Substitutions in a nanobody against a bacterial N-acetyltransferase

The nanobody covers a patch of a bacterial N-acetyltransferase where helices and short loops meet a pair of strands. This surface offers aromatic and aliphatic side chains for packing, several charged groups, and exposed backbone for hydrogen bonding. All structures and outcomes described here are inferred by computation, not observed in experiments.

Target sequence: MSANNYHRITFTRLSKIPPNAIIDLMNDPAVRRHLPLAQDEFGYVECDRFVAIKERMWEERGLGPWAFVLDDEFIGWGGLQPEGDDVDLGLVLNQKYWGAGPALYRRILKHAFEELCVDSVTALLPPSRKRVAALRRLGFHKDGEIVIQDQRFIRYRLIRSEVTQSVIR

Starting nanobody sequence: QLQLVESGGGLVQPGGSLRLSCEASGSISYFLAMAWYRQAPGKQRELVAWIYGNGYTKYADSVKGRFTISRDNAKNTVYLQMNSLRPEDTAIYYCAAKESLDSDEFRHWGKGTPVTVSS

Co-folded model of the target and the binder:
């Protein structure tokens, strides 16, 4: 899949995605190993609840995750979500489309800093995640730890004044 | 299909106030941004104010401190409170909505409401 096509990725809402597409993504073993908070079973009931929670986040907080679509194919979901007083960035992509991550990060972070005018964005990674160079190249720095549902995460933070040129462009 | 309907325009003297309303036929929580634009005769349409889902607002320099944009998700309505009006604020005011990061363009527009500031 060519990187030249990633500019054609469209952003929509999870509520507009057929449930089976979401279920297939969330049960993919390649995806699940990066989701330490993932439920043991993800069927239609869990999908309906998942979508409802994410849509409520949009309604109550004015931001939430998008669904990403390329050529009518659901390729993943993610974006900016509230985490306490923080705005947290996360992406869940079909393995075939992991190469789209940098382009999606740039578009989402540009929106966060230039349009929503947040002071910082966080990214939460499990301690076993060893590859953090990409985050550091974007300007993220380690900013402590947090526990969610008895799972420990390392919190990284990107402060507006430390945004690299690649995020702005 | 989303419809945006503006109201509240009219004739007002310099120094006066007006409150514009924009009602949407659907939920405004689905949009990344909503905005007011205006177009005076013979001029290009220009941004007046934007509001994003998190409450952040932007204003044209010419209206800062005099105009306030706000939204009420429960009523699916966006407002423009216009104070200390000047003759140069005379224009047709348009409500607009943007739903996607894919484009900088607003794709949903109302038909406009005229505002005339004249003694």
């Amino acid at each position: 899949m060519s990187a030249n096509n990633y500019h054609r990725i469209t952003f929509t809402r999870l509520s507009k995605i057929p449930p089976n597409a979401i279920i297939d993504l969330m049960n993919d073993p390649a995806v699940r190993r990066h989701l330490p908070l993932a439920q043991d079973e993800f069927g239609y009931v869990e999908c309906d609840r998942f979508v409802a929670i994410k849509e409520r986040m949009w309604e109550e907080r004015g931001l939430g995750p998008w669904a990403f679509v390329l050529d009518d194919e659901f390729i993943g979901w993610g974006g900016l979500q509230p985490e306490g007083d923080d705005v947290d960035l996360g992406l869940v992509l079909n393995q075939k489309y992991w190469g789209a991550g940098p382009a999606l990060y740039r578009r989402i972070l540009k929106h966060a800093f230039e349009e929503l005018c947040v002071d910082s964005v966080t990214a939460l990674l499990p301690p076993s995640r060893k590859r953090v160079a990409a985050l550091r190249r974007l300007g993220f720095h380690k900013d402590g730890e947090i526990v969610i549902q008895d799972q420990r995460f390392i919190r990284y933070r990107l402060i507006r004044s430390e945004v690299t040129q690649s995020v702005i462009r | 299909q989303l419809q945006l309907v503006e109201s509240g325009g009219g004739l007002v003297q310099p120094g006066g106030s007006l409150r514009l309303s924009c009602e949407a036929s659907g939920s405004i929580s689905y949009f990344l941004a909503m905005a007011w634009y205006r177009q005076a005769p013979g001029k290009q349409r220009e941004l007046v104010a934007w509001i994003y889902g998190n409450g952040y607002t932007k204003y044209a320099d010419s209206v800062k401190g005099r105009f306030t944009i706000s939204r009420d998700n429960a009523k699916n309505t966006v407002y423009l409170q216009m104070n200390s009006l000047r003759p140069e604020d005379t224009a047709i005011y348009y409500c607009a909505a943007k739903e996607s990061l894919d484009s900088d363009e607003f794709r949903h527009w109302g038909k406009g409401t005229p505002v005339t500031v004249s003694s």

Residues are numbered sequentially along each chain, without an antibody numbering scheme. Each trial alters the nanobody's binding loops (CDR1, CDR2 or CDR3) and is compared with the working design, the best variant so far.

1. Y56F changes CDR2 Tyr56, which rests on target Leu116 and Cys117, and S100T changes CDR3 Ser100, which grazes target Phe11. The variant ranks about the same, so the starting sequence remains the working design. Phe56 keeps the same partners and Thr100 settles against Phe11. The tyrosine hydroxyl seems dispensable, although the two effects could offset each other.

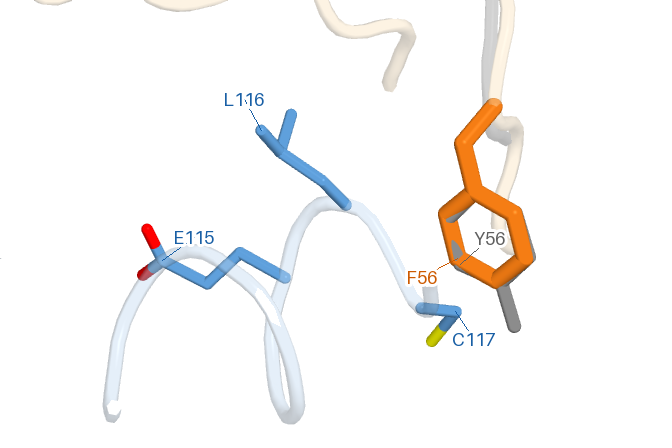
Y56F beside target Glu115, Leu116 and Cys117, with the old side chain gray, the new one orange and target residues blue. Only one of the repeated predictions is pictured each time, with dashes for its possible hydrogen bonds; the description keeps to bonds found in a majority of the models.

2. Y30F alters CDR1 Tyr30, which lies against target Arg13, while N54D alters CDR2 Asn54, which touches target Leu116 and hydrogen-bonds to its backbone. The pair is predicted to bind worse and is dropped. The variant cannot be placed reliably on the target. Aspartate lacks asparagine's hydrogen-bond donor, a possible cause, but the missing tyrosine hydroxyl may also matter.

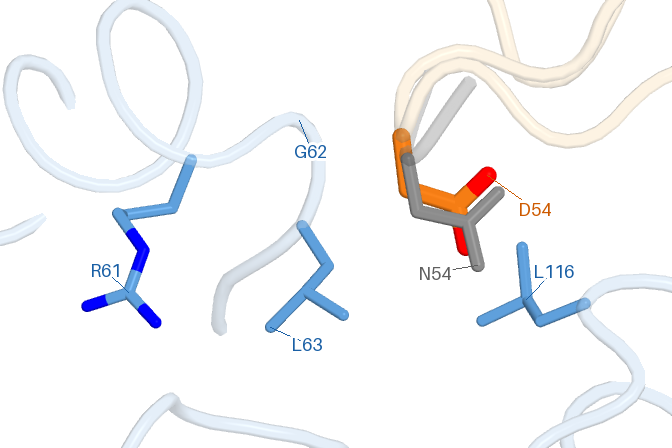
N54D laid onto the earlier design's pose, near target Arg61, Gly62, Leu63 and Leu116.

3. S29M replaces CDR1 Ser29, which touches target Glu59 and forms a backbone hydrogen bond with target Arg13. L101I replaces CDR3 Leu101, nestled among target Phe11, Trp66 and His111. This variant ranks higher and becomes the working design. Met29 stays on Glu59 without the Arg13 bond, Ile101 retains Phe11 and His111, and nanobody Ser27 gains a hydrogen bond to Glu59. Isoleucine may fit the aromatic patch better, but this trial alone cannot separate the substitutions.

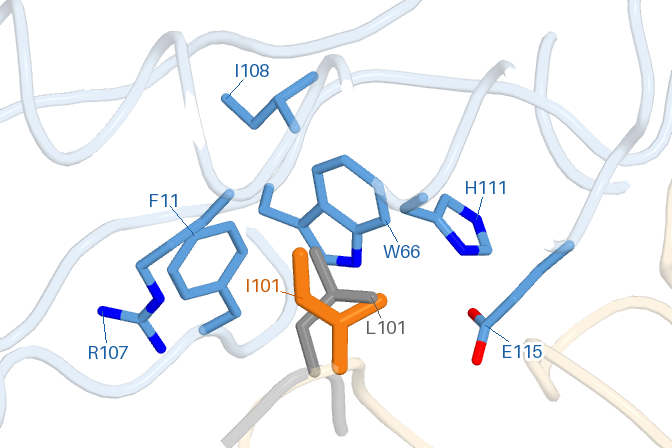
L101I among target Phe11, Trp66, Arg107, Ile108, His111 and Glu115.

4. E99K and S100D change neighbors in CDR3. Glu99 only brushes target Trp66, while Ser100 now lies against target Phe11 and hydrogen-bonds to its backbone. The variant ranks far lower and is discarded. No dependable model of the complex emerges, so contacts cannot explain the drop. Reversing one charge and adding another beside it may disturb the loop.

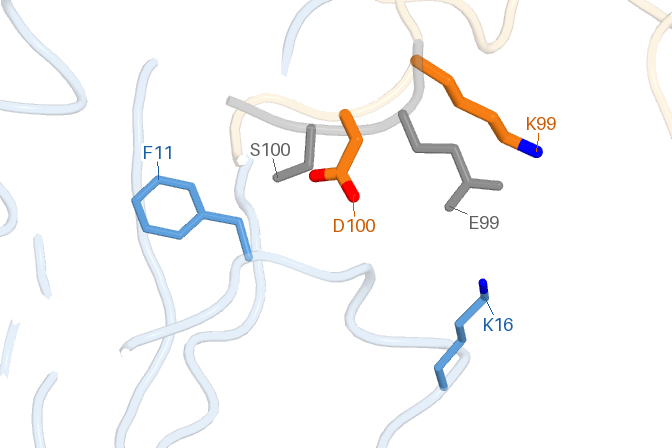
E99K and S100D with target Phe11 and Lys16.

5. K98R exchanges CDR3 Lys98, which forms a salt bridge with target Glu115, for another positive residue. Predicted binding improves, and the substitution is carried forward. Arg98 preserves the bridge, and nanobody Ile101 gains contact with target Trp66. Arginine's longer reach and broad charged group may hold the glutamate while letting the loop sit more snugly.

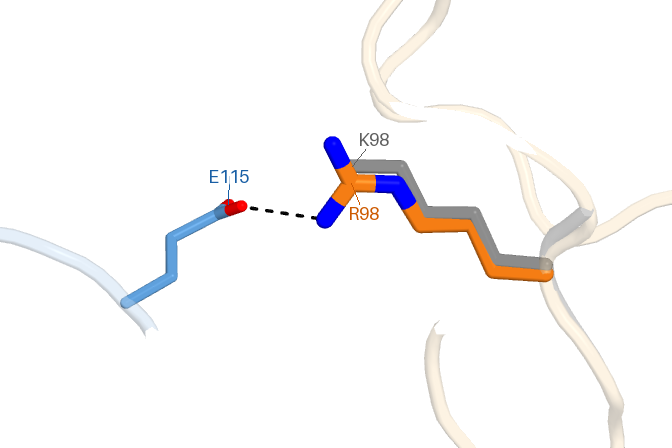
K98R next to target Glu115.

6. Y56I puts a branched aliphatic side chain in place of the CDR2 ring that covers target Leu116 and Cys117. The result ranks higher and is the new working design. Ile56 touches the same residues, and nanobody Tyr52 gains a hydrogen bond to target Glu115. Tyrosine, phenylalanine and isoleucine all pack here, so the site appears to want a nonpolar surface, with a compact one perhaps leaving neighbors more room.

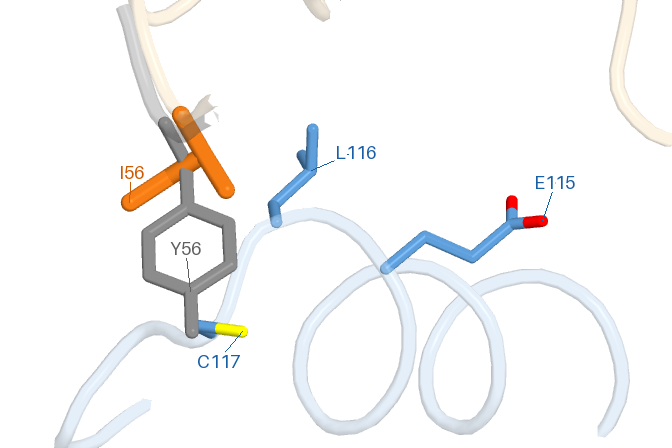
Y56I with target Glu115, Leu116 and Cys117.

7. N54H replaces the CDR2 asparagine bonded to the backbone of target Leu116. D102E lengthens CDR3 Asp102, which touches target Thr10 and hydrogen-bonds to the backbone of target Phe11. The combination is predicted to bind far worse, and neither substitution is kept. Glu102 maintains its hydrogen bond, but His54 leaves Leu116 for target Gly62. Nanobody Ile56 loses target Cys117, and the CDR1 hydrogen bonds rearrange. These shifts cast suspicion on histidine without isolating its effect.

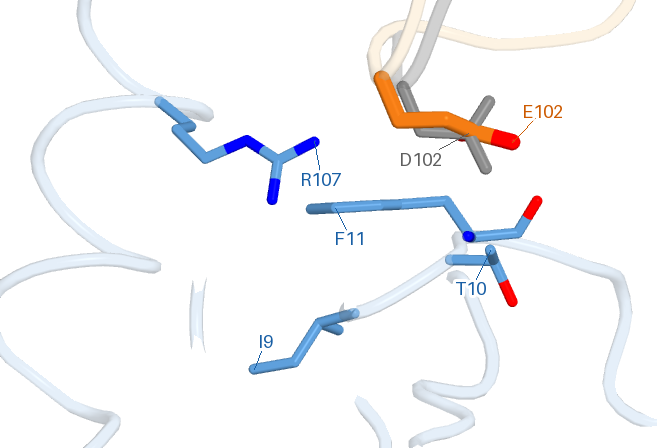
D102E beside target Ile9, Thr10, Phe11 and Arg107.

8. L32I moves the branch point of CDR1 Leu32, which in the working design leans on target His111. The variant ranks higher, so Ile32 is retained. It lies against target Trp58 instead. Since size and hydrophobicity hardly change, the gain probably comes from a shape better matched to the tryptophan ring.

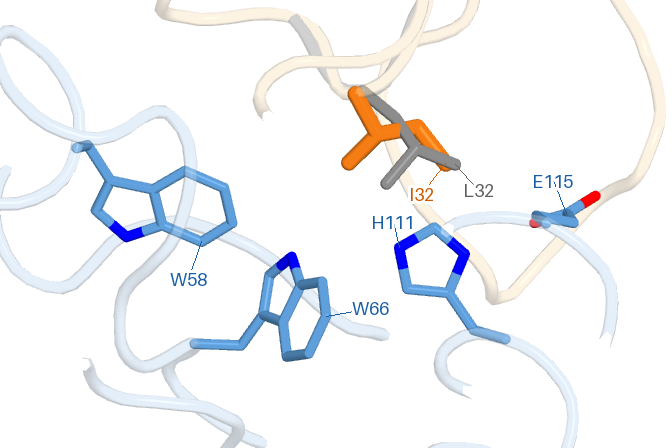
L32I among target Trp58, Trp66, His111 and Glu115.

9. Y30R replaces CDR1 Tyr30, which now rests on target Arg13 and Lys16 and has a backbone hydrogen bond to Arg13. D102S shortens the CDR3 aspartate lying along target Thr10 and Phe11. Together they rank lower and are set aside. Arg30 forms a salt bridge with target Glu55, as nanobody Glu99 does with Lys16, but it also brings positive charge close to Arg13. Ser102 keeps the hydrogen bond to Phe11 but no longer packs against it. Repulsion, lost packing or both may outweigh the new bridges.

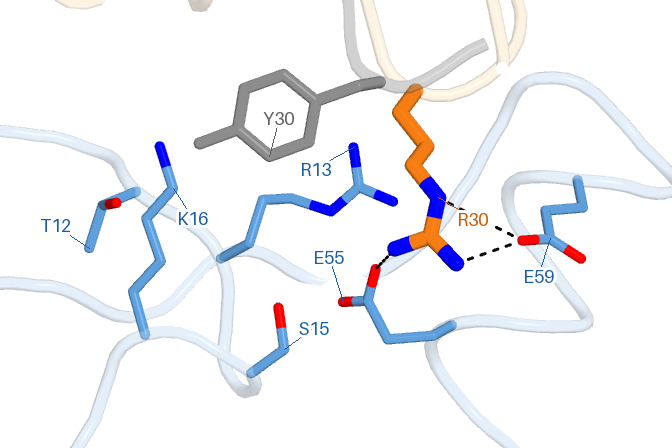
Y30R with target Thr12, Arg13, Ser15, Lys16, Glu55 and Glu59.

10. D102Y swaps nanobody Asp102, with its Thr10 contact and its bond to the Phe11 backbone on the target, for an aromatic residue. Predicted binding is far worse, and aspartate stays. The variant's position on the target is uncertain. A plausible explanation is that the large ring cannot fit so close to the target strand.

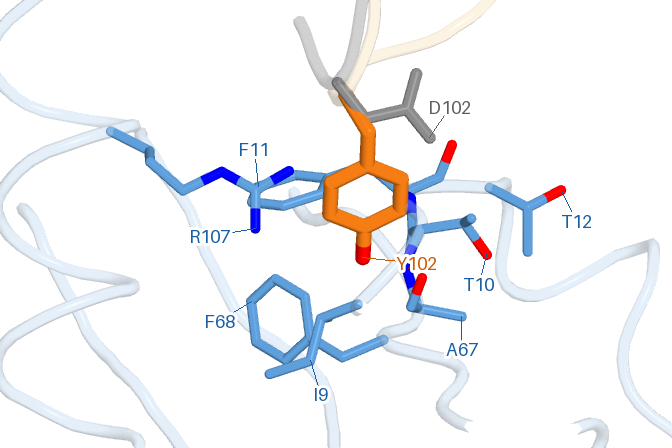
D102Y laid onto the earlier design's pose, with target Ile9, Thr10, Phe11, Thr12, Ala67, Phe68 and Arg107.

11. N54G removes the CDR2 side chain that touches target Leu116 and bonds to its backbone. This variant ranks far lower and is not kept. Gly54 merely skims target Gly62, nanobody Tyr52 loses its hydrogen bond to target Glu115, and CDR1 contacts shift. Asn54 therefore appears to anchor its loop, consistent with the lower ranks of the variants carrying aspartate or histidine here.

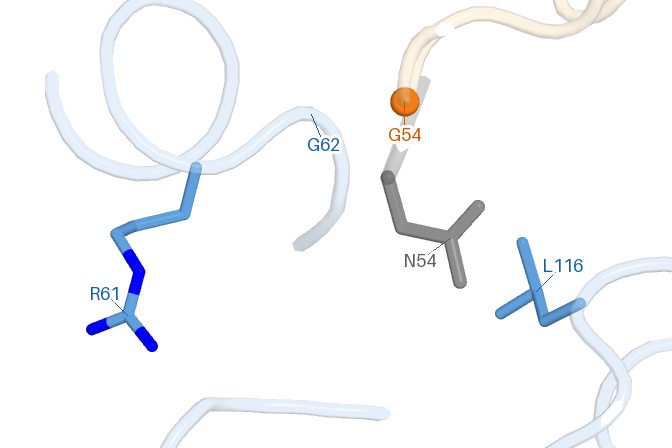
N54G near target Arg61, Gly62 and Leu116.

12. Y30R again replaces the CDR1 ring on target Arg13 and Lys16, this time with K58Y. CDR2 Lys58 hydrogen-bonds to the backbone of target Glu114 and lies along target Glu115. The pair is predicted to bind far worse and is dropped. Arg30 keeps only the backbone bond to Arg13, whereas Tyr58 bonds to the backbone of both glutamates. The extra bond apparently cannot make up for lost packing at position 30, lost charge at position 58, or both.

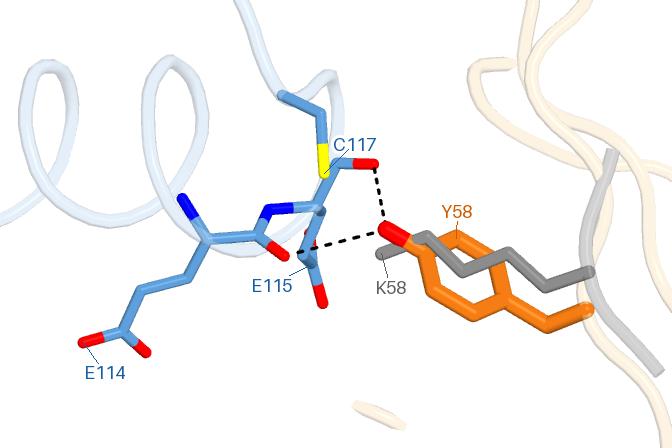
K58Y beside target Glu114, Glu115 and Cys117.

13. S100D, now alone, changes the CDR3 serine that touches target Phe11 and bonds to its backbone. The variant ranks lower, so serine remains. Asp100 finds no lasting partner, and nanobody Asp102 trades its hold on target Thr10 and Phe11 for a salt bridge with target Arg107. A carboxylate cannot donate a hydrogen bond as serine's hydroxyl can, which may release this stretch of the loop from the strand.

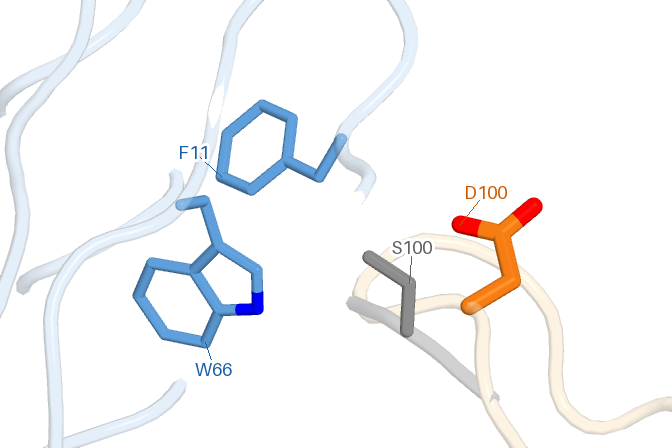
S100D with target Phe11 and Trp66.

14. Y30P introduces proline where nanobody Tyr30 contacts target Lys16 and Arg13, bonding to the latter through the backbone. It ranks far lower and is discarded. The modelling yields no trustworthy arrangement of the complex. Proline removes both the aromatic ring and the backbone amide hydrogen, and its rigidity could also distort CDR1.

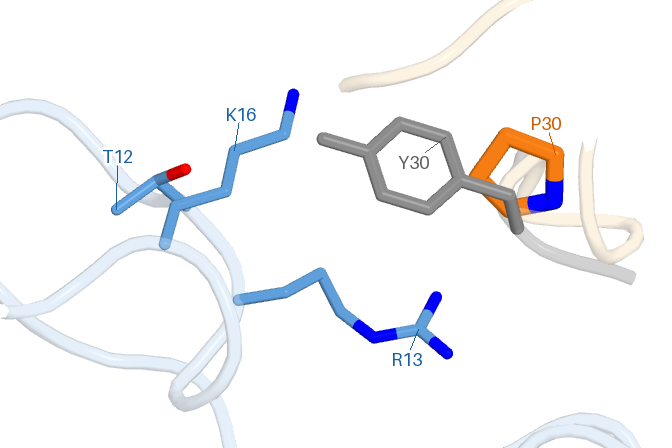
Y30P near target Thr12, Arg13 and Lys16.

15. K58V places a short nonpolar residue where nanobody Lys58 reaches target Glu114 and Glu115. The variant is predicted to bind worse, leaving lysine in place. Val58 makes no consistent contact with the target. Taken with the tyrosine variant, this suggests that both reach and positive charge suit this acidic helix end.

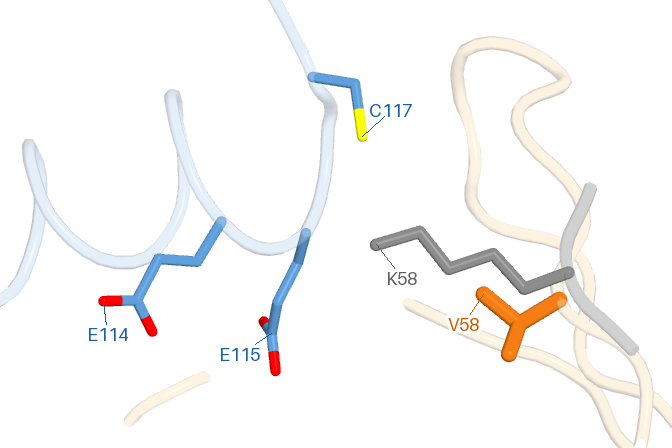
K58V with target Glu114, Glu115 and Cys117.

16. M29S restores serine where nanobody Met29 rests on target Glu59. The ranking is essentially unchanged, and the working design keeps methionine. Ser29 touches Glu59 and regains the backbone bond to target Arg13. Nanobody Asn73 bonds to the Glu59 backbone, while nanobody Ser27 loses its bond to that residue. Position 29 seems tolerant, which points to L101I as the likelier source of the gain in trial 3.

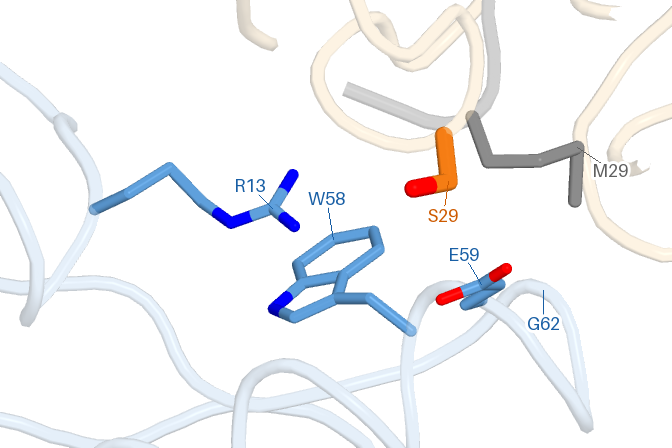
M29S among target Arg13, Trp58, Glu59 and Gly62.

The best design overall carries S29M, L32I, Y56I, K98R and L101I. It ranks far higher than the start, and its interface is predicted with confidence.

Final nanobody sequence: QLQLVESGGGLVQPGGSLRLSCEASGSIMYFIAMAWYRQAPGKQRELVAWIYGNGITKYADSVKGRFTISRDNAKNTVYLQMNSLRPEDTAIYYCAARESIDSDEFRHWGKGTPVTVSS

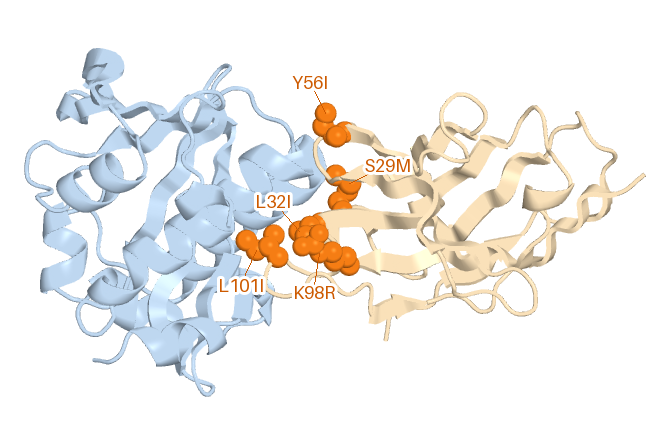
The final complex, with the target pale blue, the nanobody pale orange and side chains that differ from the start as orange spheres.

For this target, the predictions favor small polar side chains that grip exposed backbone: nanobody Asn54 at target Leu116, and nanobody Ser100 and Asp102 at target Phe11. Around these they favor compact, branched hydrophobic residues, with Ile32 on target Trp58, Ile56 on target Leu116 and Cys117, and probably Ile101 among target Phe11, Trp66, Ile108 and His111. Long positive side chains, Lys58 and Arg98, suit target Glu114 and Glu115. Nanobody Tyr30 suits target Arg13 and Lys16, while position 29 accepts serine or methionine.

The predictions argue against replacing nanobody Asn54 or Lys58, and against negative charge at position 100, a bulky ring at 102, and proline or possibly arginine at 30. They favor modest changes of shape that preserve these anchors over new salt bridges or hydrogen bonds gained at their expense.